# Changing a nanobody's grip on a DUF1320 protein

The target was a DUF1320 domain-containing protein from Pseudomonadota.

Target sequence: MPYATYADLIDAHDEQYIIQLSDDNKDGIADPAVIAKAIASADADINARISNRFAVPLNPVPALATSLSSLLAIGILYSRRGMDKPDAVKEDVKAAHALLDRIGEGKANWGEASSPTADSTSLDVRMTSQTRVFDRTSLKGF

Starting nanobody, numbered sequentially along the chain: QVQLVESGGGLVQPGRSLRLSCAASGYTISDRPLAWYRQAPGKQRELVASINSGGRINYADSVKGRFTISRDNGKNTVYLQMNSLKPEDTAVYYCNVGLGLYWGQGTQVTVSS

Co-folded model of the target and the binder:
């Protein structure tokens, strides 16, 4: 079960670049098989990093997992062509891997992307602009 | 170290405007996906507006024509201009960069007469 779709990739990244990186038959559109393979490779990378703590494949697929699969798949598309990755893509792939490692270690969760200074909470519905509103045990839950 | 600092929230009457800002440090916003989300009490967090790395913008149907997402790469800041505010826009608004990699602390917007 893929974590992301082509639509998710173009919501994240310039579609013209995605087409350029995946249009092996030069018909002006992204090759579906190339896209599917990149997403499958991204999902395998996610699964390898989290399988110590989570049953894989993830079901249901968390929104963060879709986002991280999209980022990793974009990085894979650049690598397959031997093109230089933009610095932003390189940085965000590294950050995605670090976050996935933290999730697999139980140091972050699927309900929140890591803040540089804050632990994750279990649900966004409990977040406020004042993190001190909740007692300490509920703020550290997963 | 990445920090996102949101500002511009507050209490306003229906029909008024607010401009939210999210200043980023330790993370350059140019060529990256950017988004504003909101979460009302008892509801799930929802996407309000986004810009992909190529500049394509999406809005939730409930805010189209009233809200405008923008960015200033020179100031490394993301904005949400919110016009014609309604009580149903009441929520905590969150800045998000890097497709969920980094989140701001949230700023409260309350629309009430």
């Amino acid at each position: 079960m893929p974590y992301a779709t082509y639509a998710d990739l173009i919501d994240a990244h310039d579609e013209q670049y995605i087409i350029q990186l995946s249009d092996d038959n030069k018909d002006g559109i992204a090759d579906p098989a190339v896209i599917a393979k990149a997403i499958a490779s991204a999902d395998a990378d996610i699964n390898a990093r989290i399988s110590n703590r989570f049953a894989v494949p993830l079901n249901p697929v968390p929104a963060l997992a879709t986002s991280l699969s999209s980022l990793l798949a974009i990085g894979i598309l650049y690598s397959r062509r031997g093109m230089d990755k933009p610095d932003a893509v390189k940085e965000d792939v590294k950050a995605a891997h670090a976050l996935l490692d933290r999730i697999g270690e139980g140091k972050a969760n699927w309900g929140e992307a890591s803040s540089p200074t804050a632990d994750s909470t279990s649900l966004d519905v409990r977040m406020t602009s004042q993190t001190r509103v909740f007692d300490r045990t509920s703020l550290k839950g997963f | 170290q990445v920090q996102l600092v949101e500002s511009g929230g507050g209490l306003v009457q229906p029909g008024r405007s607010l401009r939210l800002s999210c200043a980023a440090s330790g993370y350059t916003i140019s060529d990256r996906p950017l988004a504003w989300y909101r979460q009302a009490p008892g509801k799930q967090r929802e996407l309000v507006a986004s810009i992909n790395s190529g500049g394509r913008i999406n809005y939730a149907d409930s805010v189209k024509g009233r809200f405008t997402i923008s960015r200033d790469n020179g100031k490394n800041t993301v904005y949400l201009q919110m016009n014609s505010l309604k009580p149903e826009d009441t929520a905590v608004y969150y800045c998000n960069v890097g497709l969920g990699l980094y989140w701001g602390q949230g700023t409260q917007v309350t629309v009430s007469s």

All structures and binding outcomes here were computed, not measured.

## 1. p.Tyr27Phe and p.Asn52Asp

In the variant with p.Tyr27Phe and p.Asn52Asp, predicted recognition of the target was far poorer. The binder's Tyr27, in CDR1, had hydrogen-bonded to target Asp92, and its Asn52, in CDR2, to the backbone of target Ile10 and His13. Phenylalanine lacks the hydroxyl, while aspartate trades a hydrogen-bond donor for a negative charge near target Asp11. Either could have hurt, but the model found no reliable pose to inspect.

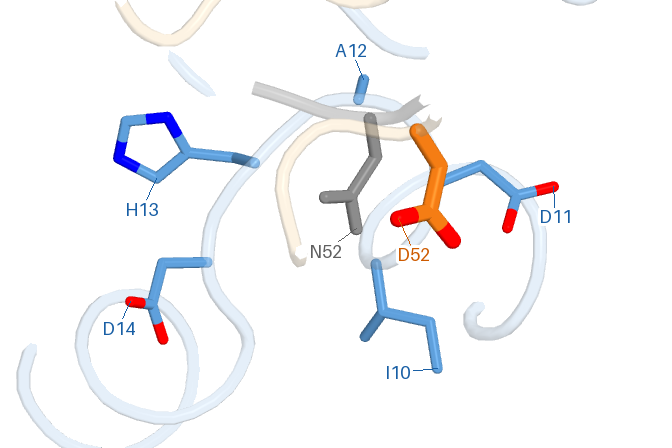
The p.Asn52Asp change beside target Ile10 to Asp14, with the old side chain gray, the new one orange and target residues blue. In every panel, a dashed line is a polar contact in that particular model; the text goes by what most predictions agree on, which may be fewer bonds.

## 2. p.Ser53Asn and p.Asn58Lys

Model output for p.Ser53Asn with p.Asn58Lys, both in CDR2, indicated improved binding. Asn53 kept most of serine's hydrogen bonds and also rested against target His13. Lys58 formed a salt bridge with target Asp11, which asparagine had only grazed. As the pose shifted, binder Pro33 met target Ala12 and binder Arg56 met target Ile10. The credit could not be divided, and both changes entered the best design so far.

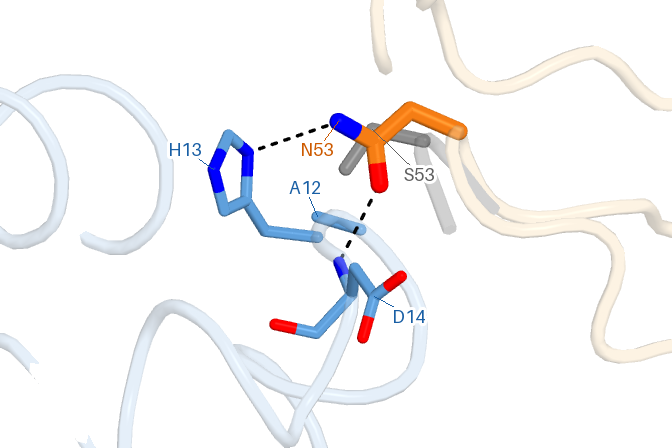
The p.Ser53Asn change with target Ala12, His13 and Asp14.

## 3. p.Leu34Ala, p.Asn53Ser and p.Lys58Asn

Carrying p.Leu34Ala, p.Asn53Ser and p.Lys58Asn, the binder was expected to attach less firmly. Ser53 gave up the packing against target His13, and Asn58 offered target Asp11 a hydrogen bond in place of a salt bridge. Binder Arg56 lost its bridge to Asp11 too. Undoing the earlier gains was a likely cause, though CDR1 position 34, which made no steady target contact, could have acted through the nanobody's fold.

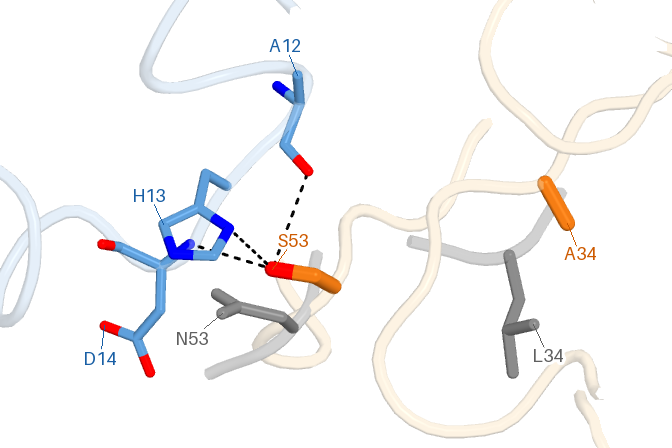
The p.Asn53Ser and p.Leu34Ala changes, shown with target Ala12, His13 and Asp14.

## 4. p.Arg32Trp, p.Pro33Phe and p.Leu101His

With p.Arg32Trp, p.Pro33Phe and p.Leu101His, predicted recognition was much poorer. In CDR1, Trp32 still lay against target Glu91 and Asp92 but could not replace arginine's salt bridges, and Phe33 only brushed target Asp11 and Ala12. In CDR3, Leu101 had nestled among target Leu71, Asp92, Ala95 and Ala96, whereas the more polar histidine reached only Ala95. Lost charge pairing and lost nonpolar contact may both have mattered.

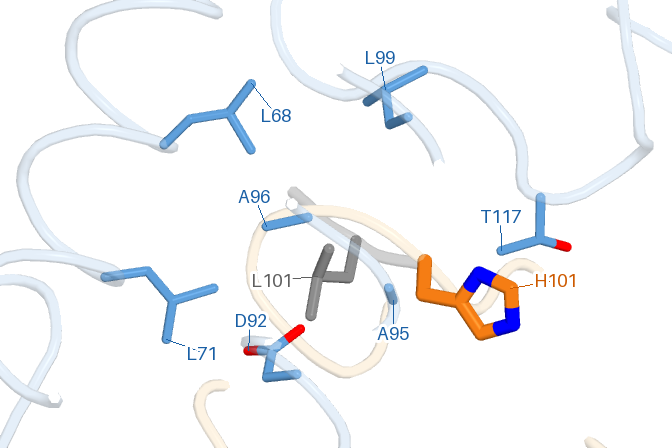
The p.Leu101His change among target residues including Leu71, Asp92, Ala95 and Ala96.

## 5. p.Asn53Gln

For p.Asn53Gln, the model reported improved binding. The longer amide kept its contact with target His13 and its hydrogen bonds to the backbone of target Ala12 and Asp14, but dropped the bond to His13. Binder Arg56 now hydrogen-bonded to the backbone of target Ile10 instead of packing against that residue, and binder Pro33 eased away from Ala12. These trades did not clearly explain the gain. Gln53 joined the best design so far.

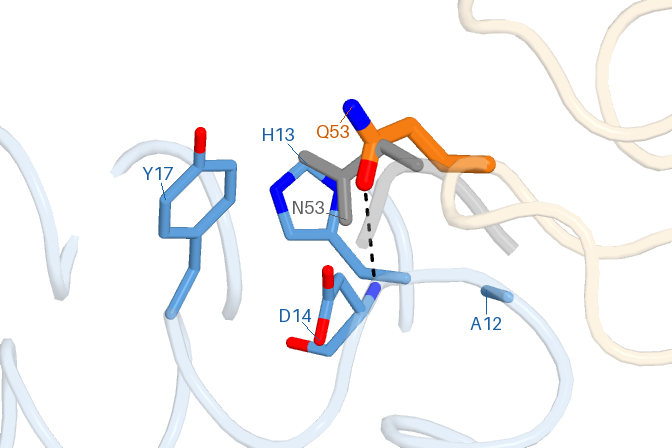
The p.Asn53Gln change with target Ala12, His13, Asp14 and Tyr17.

## 6. p.Asp31Glu

Carrying p.Asp31Glu, the binder was predicted to attach about as firmly as before. Asp31, in CDR1, had only skimmed target Ala88, and glutamate found no lasting partner. The hydrogen bond from binder Arg56 to target Ile10 disappeared at no evident cost. Position 31 seemed peripheral, and the change was not kept.

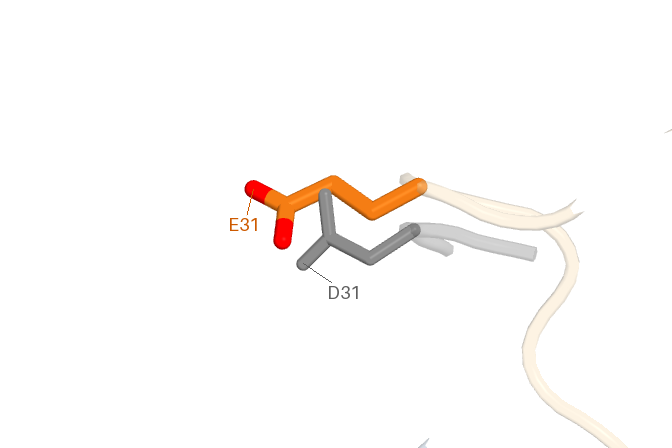
The p.Asp31Glu change, with no target residue near enough to draw.

## 7. p.Asn52Leu, p.Arg56Ala and p.Tyr102Lys

In the variant combining p.Asn52Leu, p.Arg56Ala and p.Tyr102Lys, computed recognition was far poorer. No dependable pose emerged. Leucine could not make the side-chain hydrogen bonds of Asn52, and alanine could not make the salt bridge from Arg56 to target Asp11. Tyr102, in CDR3, had hardly met target Ala95, which made the CDR2 changes the likelier causes.

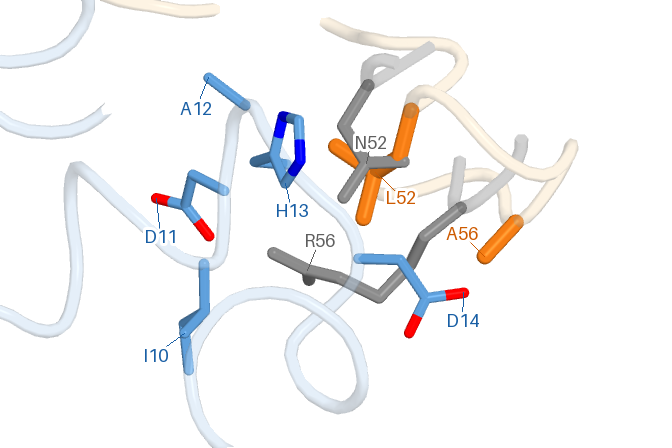
The p.Asn52Leu and p.Arg56Ala changes beside target Ile10 to Asp14.

## 8. p.Asn52His

Model output for p.Asn52His pointed to impaired binding. Histidine lay along target residues Asp11 to Asp14, but lost asparagine's hydrogen bonds to the backbone of Ile10 and His13. Although its ring can donate a hydrogen bond, it apparently had the wrong size or geometry here, and broader contact did not compensate.

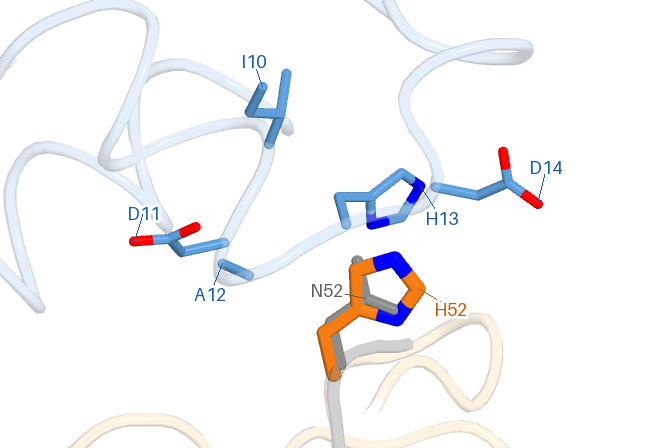
The p.Asn52His change beside target Ile10 to Asp14.

## 9. p.Arg32Ser, p.Gly100Arg and p.Tyr102Val

Carrying p.Arg32Ser, p.Gly100Arg and p.Tyr102Val, the binder was expected to attach far less firmly. The model could not place it with confidence. Short, neutral serine could not reproduce the salt bridges from Arg32 to target Glu91 and Asp92. In CDR3, Gly100 and Tyr102 had made only glancing contacts, but replacing a glycine with arginine might also have crowded or strained the loop.

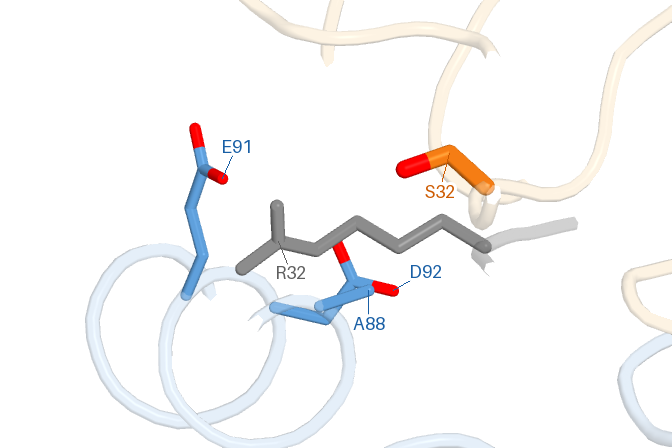
The p.Arg32Ser change with target Ala88, Glu91 and Asp92.

## 10. p.Arg56Lys, p.Gly98Ile and p.Leu99Arg

With p.Arg56Lys, p.Gly98Ile and p.Leu99Arg, modelled recognition was much poorer. Lys56 kept the positive charge but lost steady contact with the target. In CDR3, Arg99 hydrogen-bonded through its backbone to target Ser67 but abandoned leucine's nonpolar contacts with target Ala12 and Leu71. Ile98 reached target Leu71 and Asp92 while binder Leu101 lost both, suggesting that the new bulk displaced a useful neighbor.

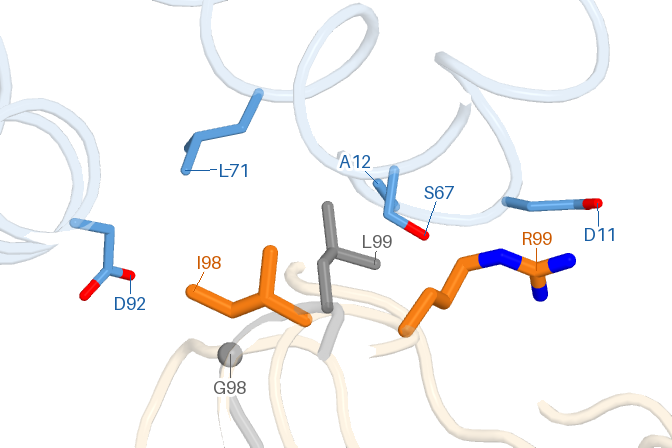
The p.Leu99Arg and p.Gly98Ile changes with target Asp11, Ala12, Ser67, Leu71 and Asp92.

## 11. p.Pro33His, p.Gln53Asn and p.Leu99Phe

For p.Pro33His, p.Gln53Asn and p.Leu99Phe together, the model indicated improved binding. Phe99 left target Leu71 and spread across Asp11, Ala12, Ser67 and Ser70, with a backbone hydrogen bond to Ser67. His33 settled against target Ala12, which proline had only grazed. Asn53 lay against target His13 and Asp14, though without the backbone bond to Ala12.

The broad phenyl ring plausibly covered this patch of mostly small side chains better than leucine had, but its contribution was not isolated. All three changes passed into the best design so far.

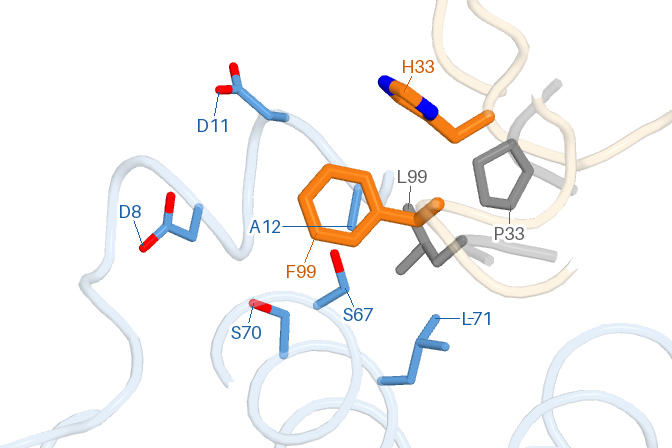
The p.Leu99Phe and p.Pro33His changes among target residues including Asp11, Ala12, Ser67 and Ser70.

## 12. p.Asn52Asp

Carrying p.Asn52Asp alone, the binder was predicted to attach far less firmly. Asn52 had been hydrogen-bonding to the backbone of target Ile10, Asp11 and His13, while aspartate scarcely reached Ile10 and Asp11. The two side chains have nearly the same shape, so chemistry was the likely cause: a carboxylate cannot donate to backbone carbonyls, and nearby Asp11 would repel it.

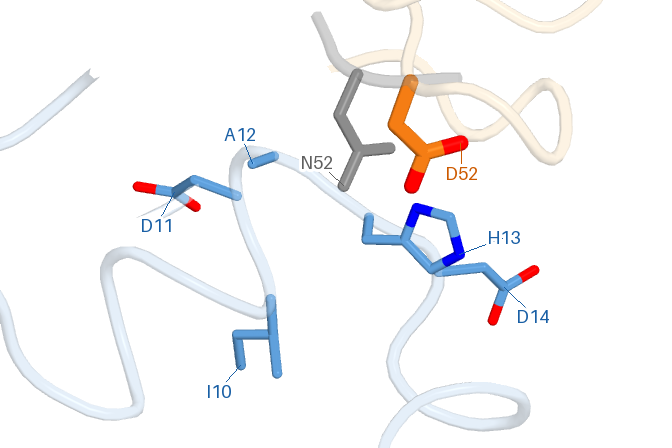
The p.Asn52Asp change beside target Ile10 to Asp14.

## 13. p.Asn52Ile

In the p.Asn52Ile variant, predicted recognition was far poorer. Isoleucine touched target Asp11 but made none of asparagine's hydrogen bonds, and binder His33 lost target Ala12. Since this side chain is uncharged, repulsion could not explain every setback at position 52. The missing amide hydrogen bonds were the common thread.

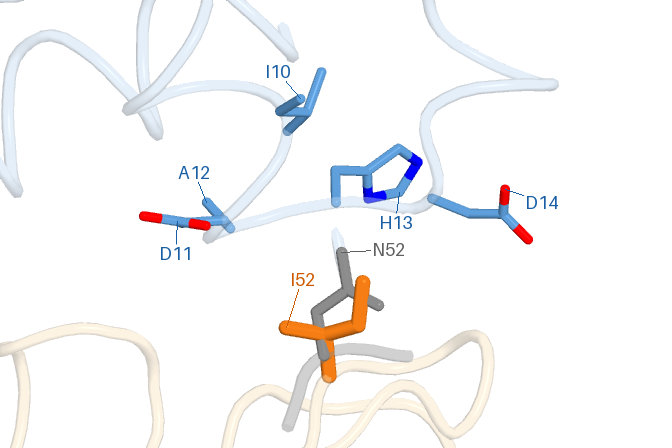
The p.Asn52Ile change beside target Ile10 to Asp14.

## 14. p.Asn53Tyr

Model output for p.Asn53Tyr showed impaired binding. Tyrosine reached across to target Leu71, Ala88, Val89 and Asp92, hydrogen-bonding to the last. As the pose moved, however, binder Asn52 lost its bonds to the backbone of target Ile10 and His13, and binder Arg32 lost its bond to target Ala88. The large ring seemed to gain its contacts at the expense of more valuable ones.

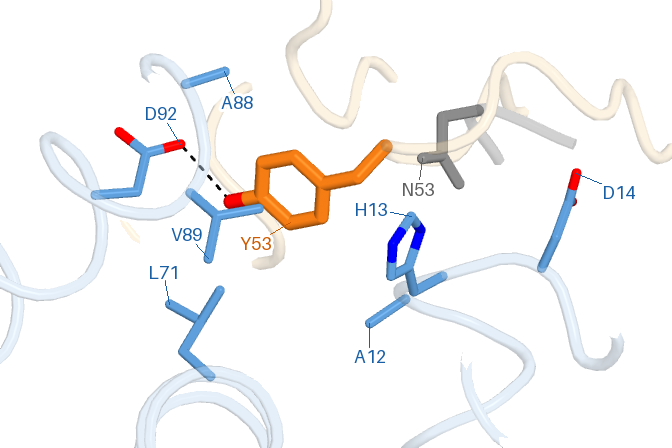
The p.Asn53Tyr change among target residues including His13, Leu71, Ala88 and Asp92.

## 15. p.His33Tyr

Carrying p.His33Tyr, the binder was expected to attach with roughly equal firmness. Tyrosine leaned on target Asp11 instead of Ala12, and binder Arg32 regained packing against target Asp92. Position 33 appeared to accept either ring, and histidine stayed.

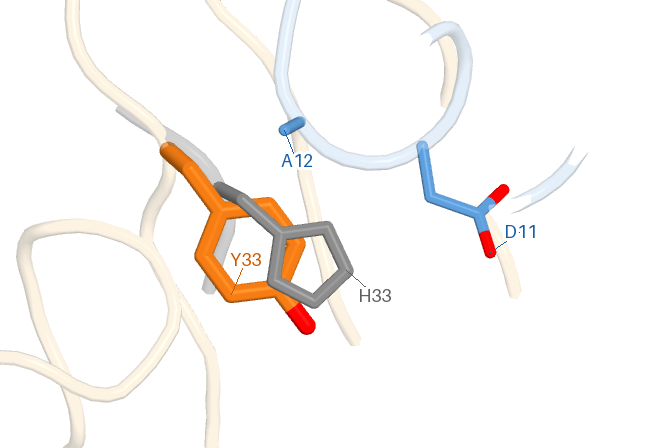
The p.His33Tyr change with target Asp11 and Ala12.

## 16. p.Asp31Ser, p.Gly100Ser and p.Leu101Tyr

With p.Asp31Ser, p.Gly100Ser and p.Leu101Tyr, computed recognition was much poorer. Positions 31 and 100 had little target contact before or after. Tyr101, however, left leucine's site among target Leu71, Asp92, Ala95 and Ala96 and met the target's Leu99 instead. Binder Tyr27, Arg32 and Phe99 also lost contacts. Tyrosine may have been too large for the site, though losing the flexibility of Gly100 could have contributed.

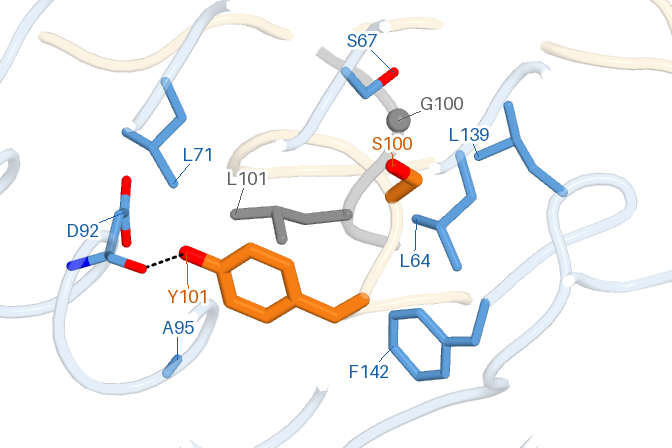
The p.Leu101Tyr and p.Gly100Ser changes among target residues including Leu64, Ser67, Leu71, Asp92 and Ala95.

## 17. p.Asn53Ser and p.Phe99His

For p.Asn53Ser with p.Phe99His, the model reported impaired binding. Ser53 hydrogen-bonded to target Ala12, His13 and Asp14 but lacked asparagine's packing. The smaller, more polar His99 touched target Ala12, Ser67 and Leu71, losing Asp11, Ser70 and the backbone bond to Ser67. Binder Arg56 also lost its salt bridge to target Asp11. Either change could have been responsible.

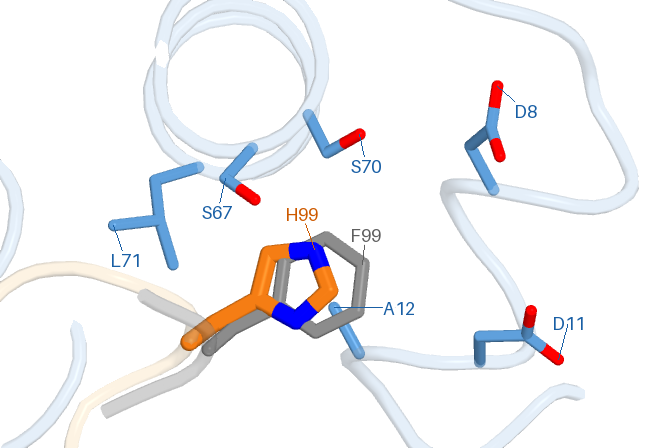
The p.Phe99His change among target residues including Asp11, Ala12, Ser67, Ser70 and Leu71.

## What the target wanted from a binder

The best design overall was variant 11, which differed from the start by p.Pro33His, p.Ser53Asn, p.Asn58Lys and p.Leu99Phe. It was predicted to bind far better than the starting nanobody, with a confidently modelled interface.

Final sequence: QVQLVESGGGLVQPGRSLRLSCAASGYTISDRHLAWYRQAPGKQRELVASINNGGRIKYADSVKGRFTISRDNGKNTVYLQMNSLKPEDTAVYYCNVGFGLYWGQGTQVTVSS

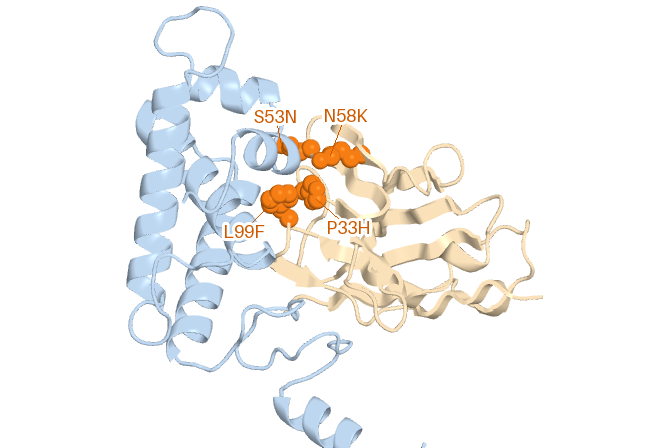
The final complex, with the target pale blue, the binder pale orange and side chains that differ from the start as orange spheres.

The predictions most clearly favored asparagine at binder position 52, hydrogen-bonded to the backbone of target Ile10, Asp11 and His13. Aspartate, histidine and isoleucine each fared worse as single changes. Next door, position 53 suited a medium-sized amide, asparagine or glutamine, against target His13 and Asp14.

They also favored meeting the target's acidic residues with positive charge: Arg56 and Lys58 at Asp11, and Arg32 at Glu91 and Asp92, supported by the hydroxyl of Tyr27. In CDR3 they favored nonpolar side chains, with Phe99 over target Ala12, Ser67 and Ser70, and Leu101 against target Leu71, Ala95 and Ala96. These preferences rested on combined changes and were less certain.

Position 33 accepted histidine or tyrosine, and position 31 either acidic residue. Framework Arg45 and Trp103 touched target Glu112 and Ala113, respectively, but were never varied.

The predictions argued against replacing Asn52 or placing tyrosine at 53. More tentatively, they disfavored removing either interface arginine from the CDRs, enlarging Gly98 or Gly100, and putting polar or charged side chains at 99 or 101.